Minibinder mutations against a Comamonadaceae lipoyl-binding domain-containing protein

Target sequence: MPSPYCEGADIVSDVMVDPARWESIEGAGAAFVEGWLACEGDRVRSGQRLGSARLADWRVDIEAPHDGVLEEICVPVGEPFARGQVLARLVNF

Starting minibinder, 91 residues: SEFERIINQNNNVPMDELSKEARKRIRELRRAARRDGNYVVKVMMRGGEFALVVYRRRGSPEDAAVERLFREIRREYNGREMRVEMIEVDQ

The two are predicted to dock like this:
Amino acid sequence: MPSPYCEGADIVSDVMVDPARWESIEGAGAAFVEGWLACEGDRVRSGQRLGSARLADWRVDIEAPHDGVLEEICVPVGEPFARGQVLARLVNF
Amino acid sequence: SEFERIINQNNNVPMDELSKEARKRIRELRRAARRDGNYVVKVMMRGGEFALVVYRRRGSPEDAAVERLFREIRREYNGREMRVEMIEVDQ
């Protein structure tokens, strides 16, 4: 059930690269989005690959943290992003 | 129901070629539609053109916020970046 202080029945979650992935990367290499597989407005399932990012020499999947609707893509394909930056927003059912 | 079938379809297309302003307006409309619950907003490609289609649950009361945003978006964008339409569907 949504929290009583969330907007109506919606819970908005930030989609980010798992912080642990950054800890396994030596150096402060560039990070950018390689591609998005899901579109804004799509229903997605927990664990579904929404896209991919490159963190230095590593490709990292961007995965849905829960079932929901992809509300917003915050970082377009090819754009760099910082550790902890929100890449997308997902609304829970 | 047809409305529920439409909710469950993943037939939105990438919006990269739409202007940043149009994308923002579509997100506003989606938020209002989600809050009300009787509208579904799709962005599709039809005949090589973007189409913003709002499906409204037949028989439901109109929501002032959704209807206002829809009229504004239609006035701003219909026949330009995209075709804009609303369709009533069975619940």

The site on the target is mostly acidic. It takes in the loop residues Cys39 and Glu40 and the strand residues Gly41, Asp42, Arg43, Asp10, Glu71, Glu72, Ile73 and Val91. In the starting binder, Asn8 of helix 1 and the loop that follows (Asn10, Asn12, Pro14, Met15) lie along target residues 39 to 43. Helix 2 presents Arg23, Arg27, Arg30, Arg31 and Arg34 to the target.

All structures and binding effects here come from computational prediction, and none from experiment. Mutations are always in the binder. Each mutant is built on and compared with the current lead, which is at first the starting design.

Mutant 1. Basically, p.Asn12Leu with p.Arg23Gln pushes predicted binding sharply downward. In the lead, loop residue Asn12 rests against target Gly41 and hydrogen-bonds to its backbone and to Asp42, while Arg23 of helix 2 forms a salt bridge with target Glu40. A leucine side chain cannot hydrogen-bond, and glutamine has no charge. The mutant cannot be placed reliably on the target, and either loss may be responsible.

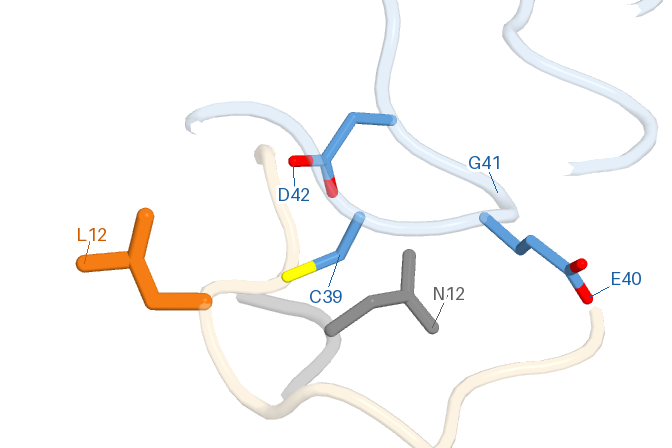
p.Asn12Leu near target Glu40, Gly41 and Asp42, with the mutant laid onto the earlier pose, the old side chain in gray, the new one in orange and target residues in blue. The close-ups each come from a single predicted structure, whose polar contacts are dashed; the text follows the consensus of the predictions, so the two can differ.

Mutant 2. Note on p.Pro14Tyr with p.Arg34His: the pair greatly weakens predicted affinity. The binder's loop residue Pro14 sits against target Cys39. Arg34, in helix 2, pairs with target Asp10 and Glu71 and leans on Val91. Tyrosine removes proline's constraint on the loop, and histidine is shorter than arginine and mostly neutral. No dependable binding geometry emerges, so the contributions cannot be separated.

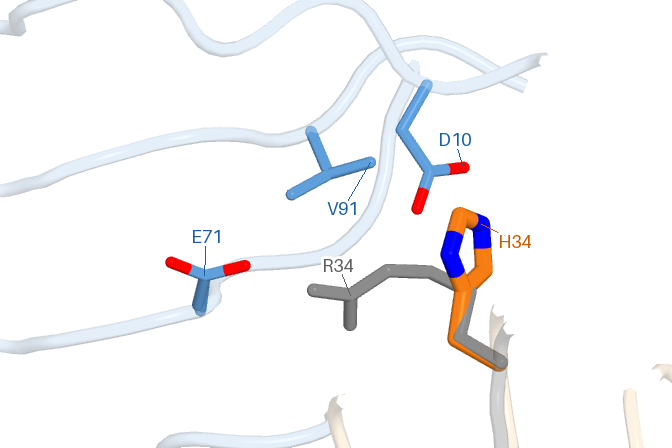
p.Arg34His beside target Asp10, Glu71 and Val91, with the mutant overlaid on the earlier pose.

Mutant 3. Computationally, the binder carrying p.Arg23Gly and p.Arg27Ile compares very unfavorably with the current lead. These helix 2 arginines form salt bridges with target Glu40 and Glu72, respectively, and neither replacement can do so. Glycine also tends to destabilize a helix. The mutant's placement is uncertain, plausibly because so much positive charge is withdrawn from an acidic surface.

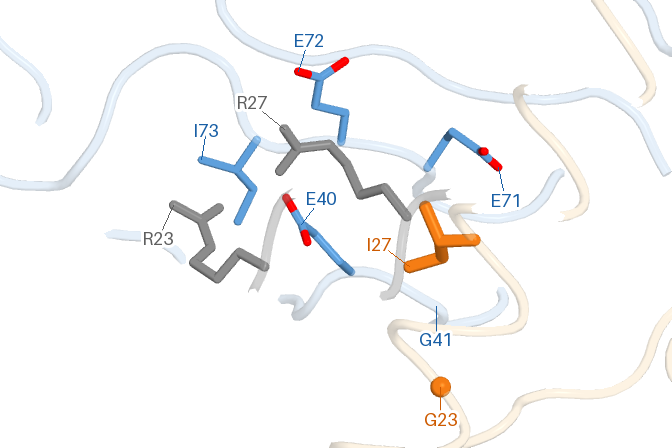
p.Arg23Gly and p.Arg27Ile with target Glu40, Glu71, Glu72 and Ile73.

Mutant 4. Given p.Asn8Leu and p.Asn12Gln, the mutant is expected to fall short of the current lead in binding. Asn8 of helix 1 hydrogen-bonds to target Arg43, which a leucine side chain cannot do. Gln12 keeps the amide but extends it by a carbon, perhaps too far for target Gly41 and Asp42. The modelled complex is too uncertain to confirm this, and the starting design remains the lead.

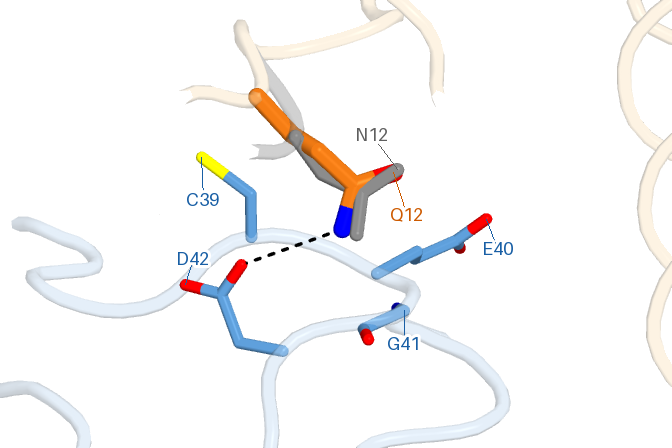
p.Asn12Gln next to target Cys39, Glu40, Gly41 and Asp42.

Mutant 5. Basically, p.Ala51Val moves predicted binding upward. Position 51 lies in the binder's second strand, and neither residue makes a consistent contact with the target, so the interface does not explain the gain. Valine suits strands better than alanine does and may steady the binder's fold. This mutant becomes the current lead.

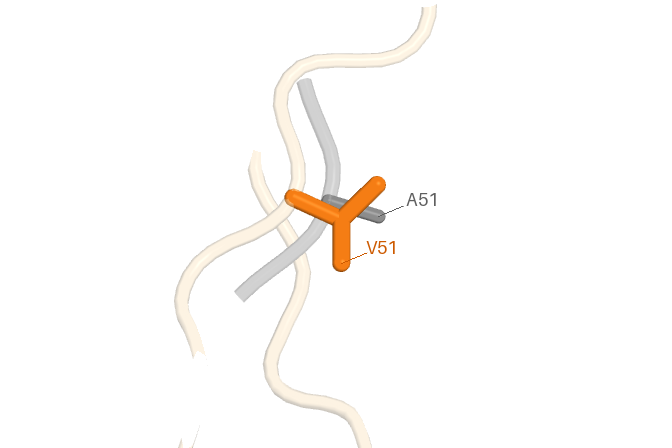
p.Ala51Val, with no target residue near enough to be drawn.

Mutant 6. Note on p.Asn12Leu with p.Met15His: together they weaken predicted affinity. Leu12 loses asparagine's contact with target Gly41 and its hydrogen bond to Asp42, and finds no stable partner in exchange. His15, in the same loop, lies against target Glu40 just as methionine does. The visible loss is at position 12, which suggests that a hydrocarbon side chain fits this polar spot poorly, though His15 may contribute.

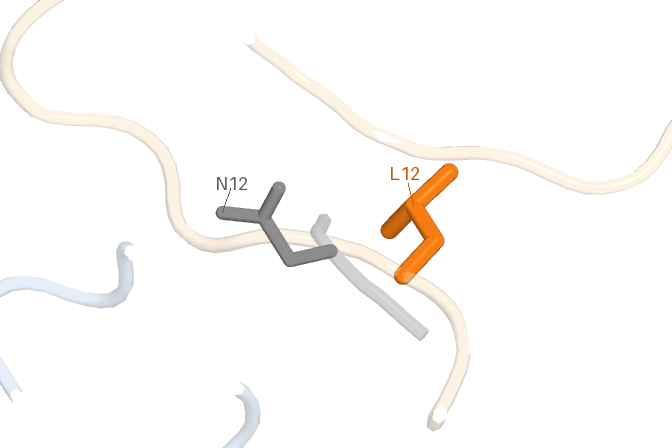
p.Asn12Leu with the earlier binder laid onto the new pose, and no target residue close enough to show.

Mutant 7. Computationally, the binder carrying p.Asn12Ile and p.Arg31Glu binds far less favorably than the current lead. The isoleucine side chain offers no hydrogen bond to target Asp42. Arg31 of helix 2 forms a salt bridge with target Glu71, so glutamate here would set acid against acid. Both changes plausibly hurt, but the mutant yields no trustworthy pose in which to check.

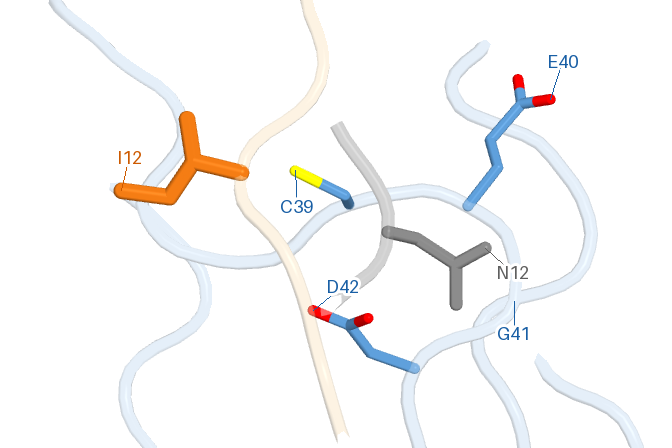
p.Asn12Ile near target Glu40, Gly41 and Asp42, with the mutant superimposed on the earlier pose.

Mutant 8. Given p.Asn12His and p.Met15Ile, the mutant is expected to trail the current lead in binding. His12 still touches target Gly41 and hydrogen-bonds to Asp42, and Ile15 still lies against Glu40. The contacts therefore do not account for the decline. A bulkier ring or a branched side chain might strain the binder's loop.

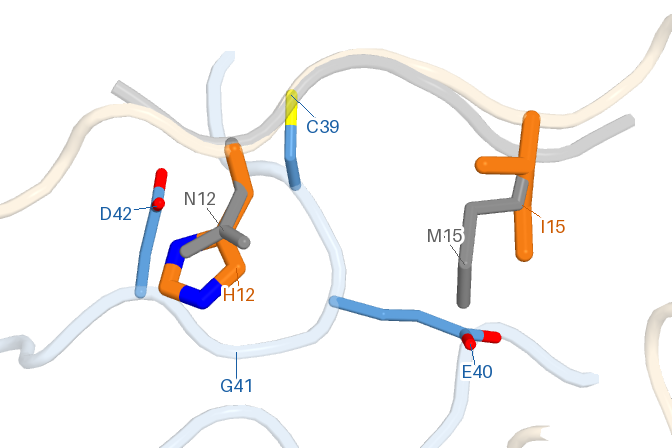
p.Asn12His and p.Met15Ile along target residues Cys39 to Asp42.

Mutant 9. Basically, p.Pro14Ala with p.Arg30Ser drives predicted binding steeply downward. In the lead, Pro14 meets target Cys39, and Arg30 reaches from helix 2 to target Gly41. Both replacements are smaller, so the loop probably loosens while the helix loses reach and charge. The mutant has no reliable placement, and the cost cannot be assigned to either change.

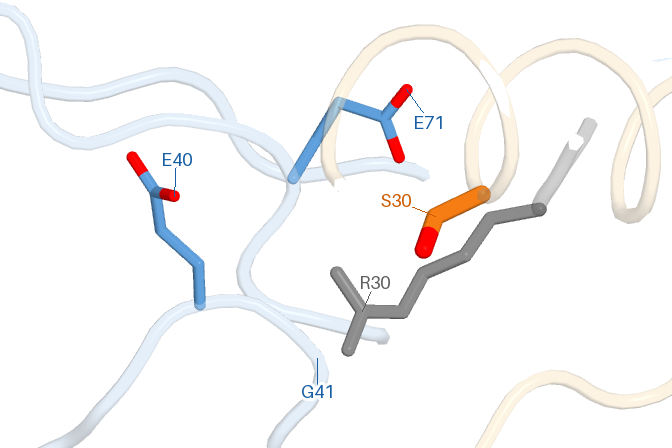
p.Arg30Ser with target Glu40, Gly41 and Glu71.

Mutant 10. Note on p.Arg34Tyr: it leaves predicted affinity about as it is. The salt bridges to target Asp10 and Glu71 disappear, along with the Val91 contact. The tyrosine instead settles against target Val69 and Phe93 and hydrogen-bonds to the Gly41 backbone. These new contacts appear to offset the old ones, so position 34 does not strictly need a charge. The current lead keeps Arg34.

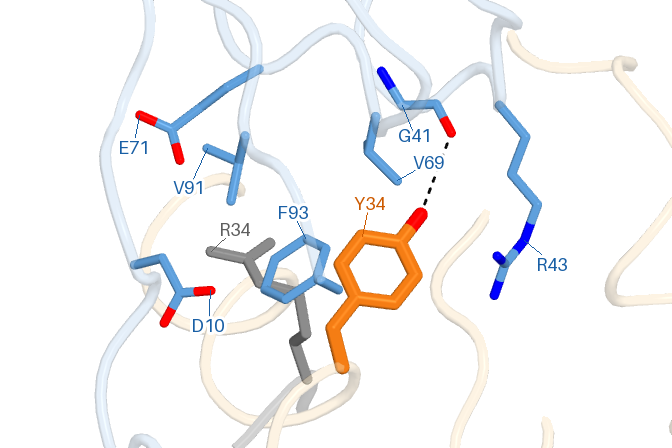
p.Arg34Tyr among target Asp10, Gly41, Val69, Glu71, Val91 and Phe93.

Mutant 11. Computationally, the binder carrying p.Ile7Arg and p.Asn8Asp compares favorably with the current lead. Both positions are in helix 1, facing target Arg43. Asn8 only grazes that arginine in the lead, whereas Asp8 forms a salt bridge with it. Arg7 replaces isoleucine's close contact with a positive charge near Arg43, which would normally be repulsive. The salt bridge is the likelier source of the gain, although neither mutation is tested alone. Both carry forward into the new lead.

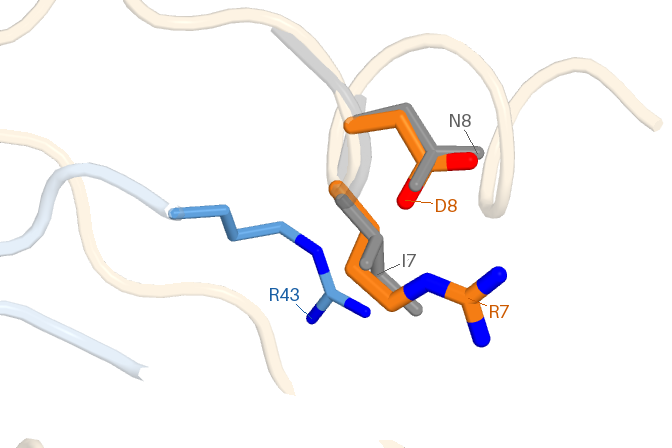
p.Ile7Arg and p.Asn8Asp beside target Arg43.

Mutant 12. Given p.Arg27Lys and p.Arg34Val, the mutant is expected to bind less well than the current lead. Lys27 preserves arginine's contacts with target Glu71 and Glu72, including the Glu72 salt bridge. Val34 touches target Val69 and Val91 but gives up the charge pairing with Asp10 and Glu71. Unlike tyrosine, it adds no hydrogen bond and may be too small to compensate. Elsewhere, binder Arg7 comes to rest against target Arg43 and Asn12 bonds to the Gly41 backbone, without making up the deficit.

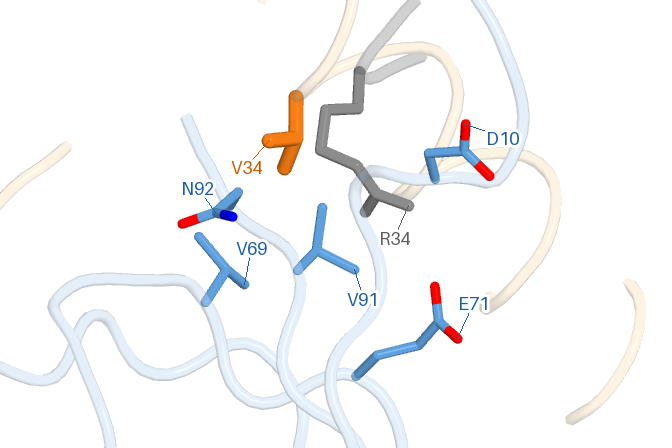
p.Arg34Val with target Asp10, Val69, Glu71 and Val91.

Mutant 13. Basically, p.Arg7Ala with p.Gly37Lys shifts predicted binding downward. Ala7 removes the like charge beside target Arg43 and makes only faint contact with it. Lys37 just brushes target Phe93, from a loop position where glycine has no lasting contact. These changes do not explain the result. The loop after helix 2 may need glycine's flexibility, or Arg7 may help in a way its contacts do not show.

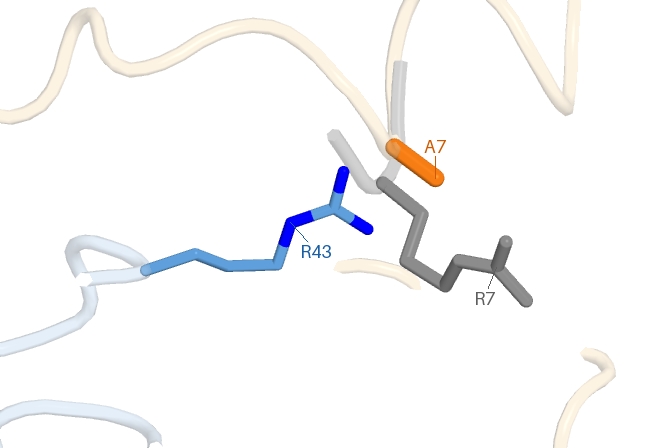
p.Arg7Ala next to target Arg43.

Mutant 14. Note on p.Arg27Tyr with p.Arg34Ala: the pair severely weakens predicted affinity. Tyrosine cannot reproduce the salt bridge from position 27 to target Glu72. Alanine is uncharged and probably too short to replace the contacts of Arg34 with target Asp10, Glu71 and Val91. As in mutant 3, helix 2 sheds two arginines at once and the binder's position on the target becomes uncertain.

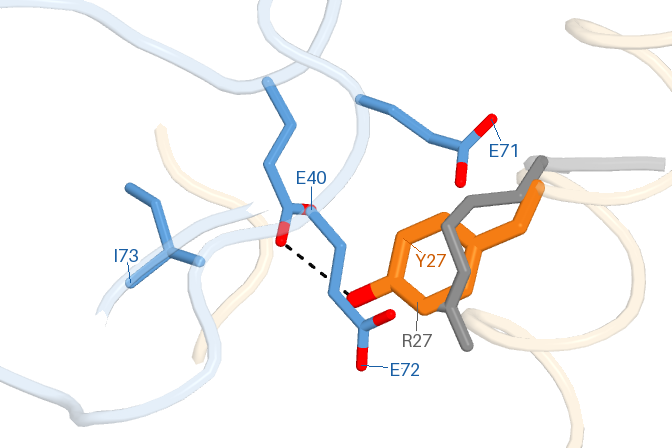
p.Arg27Tyr with target Glu40, Glu71, Glu72 and Ile73.

Mutant 15. Computationally, the binder carrying p.Met15Gln and p.Arg35Ser binds more favorably than the current lead. Met15 simply lies against target Glu40, whereas Gln15 hydrogen-bonds to its backbone. His15 and Ile15 made no such bond. Arg35 of helix 2 has only marginal contact with target Asp10, so little is given up when Ser35 makes none. The new hydrogen bond is a plausible cause, though it is not isolated. This mutant becomes the current lead.

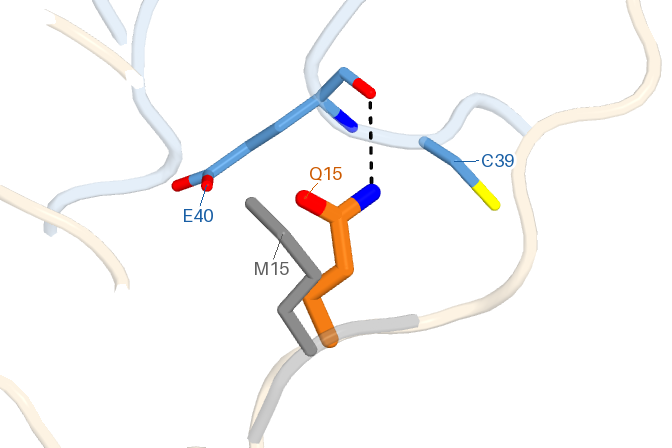
p.Met15Gln beside target Cys39 and Glu40.

Mutant 16. Given p.Arg7Lys and p.Arg23Phe, the mutant is expected to fall far short of the current lead in binding. Lys7 hardly meets target Arg43. Arg23 forms a salt bridge with target Glu40 and a hydrogen bond to the Ile73 backbone, while Phe23 merely skims Glu40. Binder Gln15 and Arg30 also lose their bonds to the Glu40 backbone. Gln15 instead touches Ile73 and bonds to its backbone, and Asn12 bonds to the Gly41 backbone. Arg23 thus seems to hold together a network around Glu40, consistent with mutants 1 and 3, although it is never changed alone.

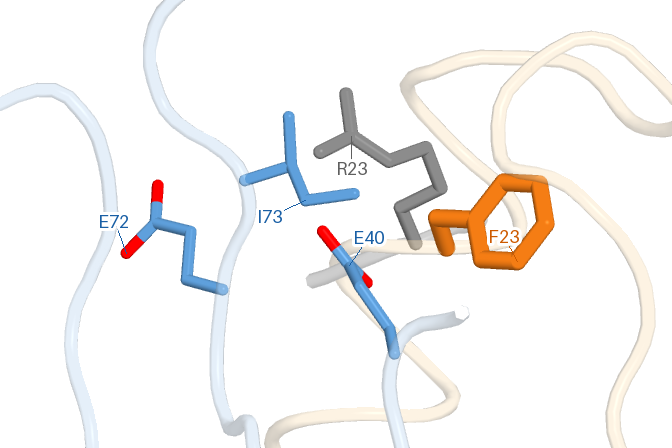
p.Arg23Phe with target Glu40, Glu72 and Ile73.

The best design overall is mutant 15, which carries p.Ile7Arg, p.Asn8Asp, p.Met15Gln, p.Arg35Ser and p.Ala51Val. It is predicted to bind far better than the starting design, and its interface is modelled with confidence.

Final sequence: SEFERIRDQNNNVPQDELSKEARKRIRELRRAARSDGNYVVKVMMRGGEFVLVVYRRRGSPEDAAVERLFREIRREYNGREMRVEMIEVDQ

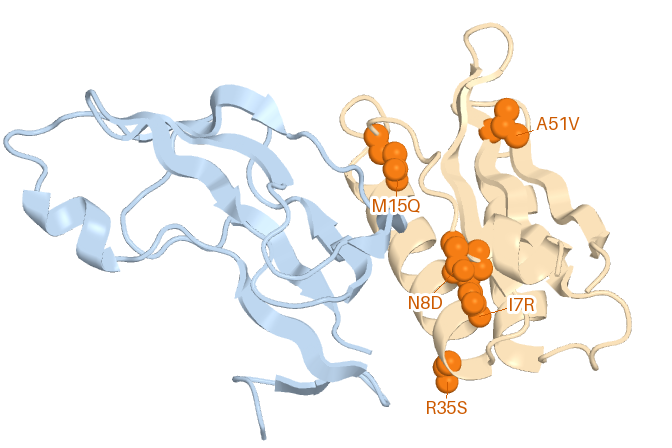
The whole final complex, with the target in pale blue, the binder in pale orange and side chains that differ from the start as orange spheres.

For this target, the predictions favor long, positive side chains along binder helix 2. Arg23 pairs with target Glu40, Arg27 with Glu72, Arg31 with Glu7 and Glu71, and Arg34 with Asp10 and Glu71, while Arg30 meets the Glu40 backbone and Gly41. Tyrosine is a workable alternative at position 34. Opposite target Arg43, the preferred design has an acid, Asp8, with Arg7 tolerated beside it.

In the binder's loop, the predictions favor amides that hydrogen-bond: Asn10 to the target's Arg43 backbone, Asn12 to Asp42 and Gln15 to the Glu40 backbone. Pro14 stays against target Cys39, and valine is preferred to alanine at position 51, away from the interface. The changes to avoid are replacing Asn12, Pro14 or Gly37, removing charge at binder positions 23, 27 or 30, putting an acid at 31, and shrinking the side chain at 34. These cautions all come from paired mutations, so each is less certain for a residue changed alone.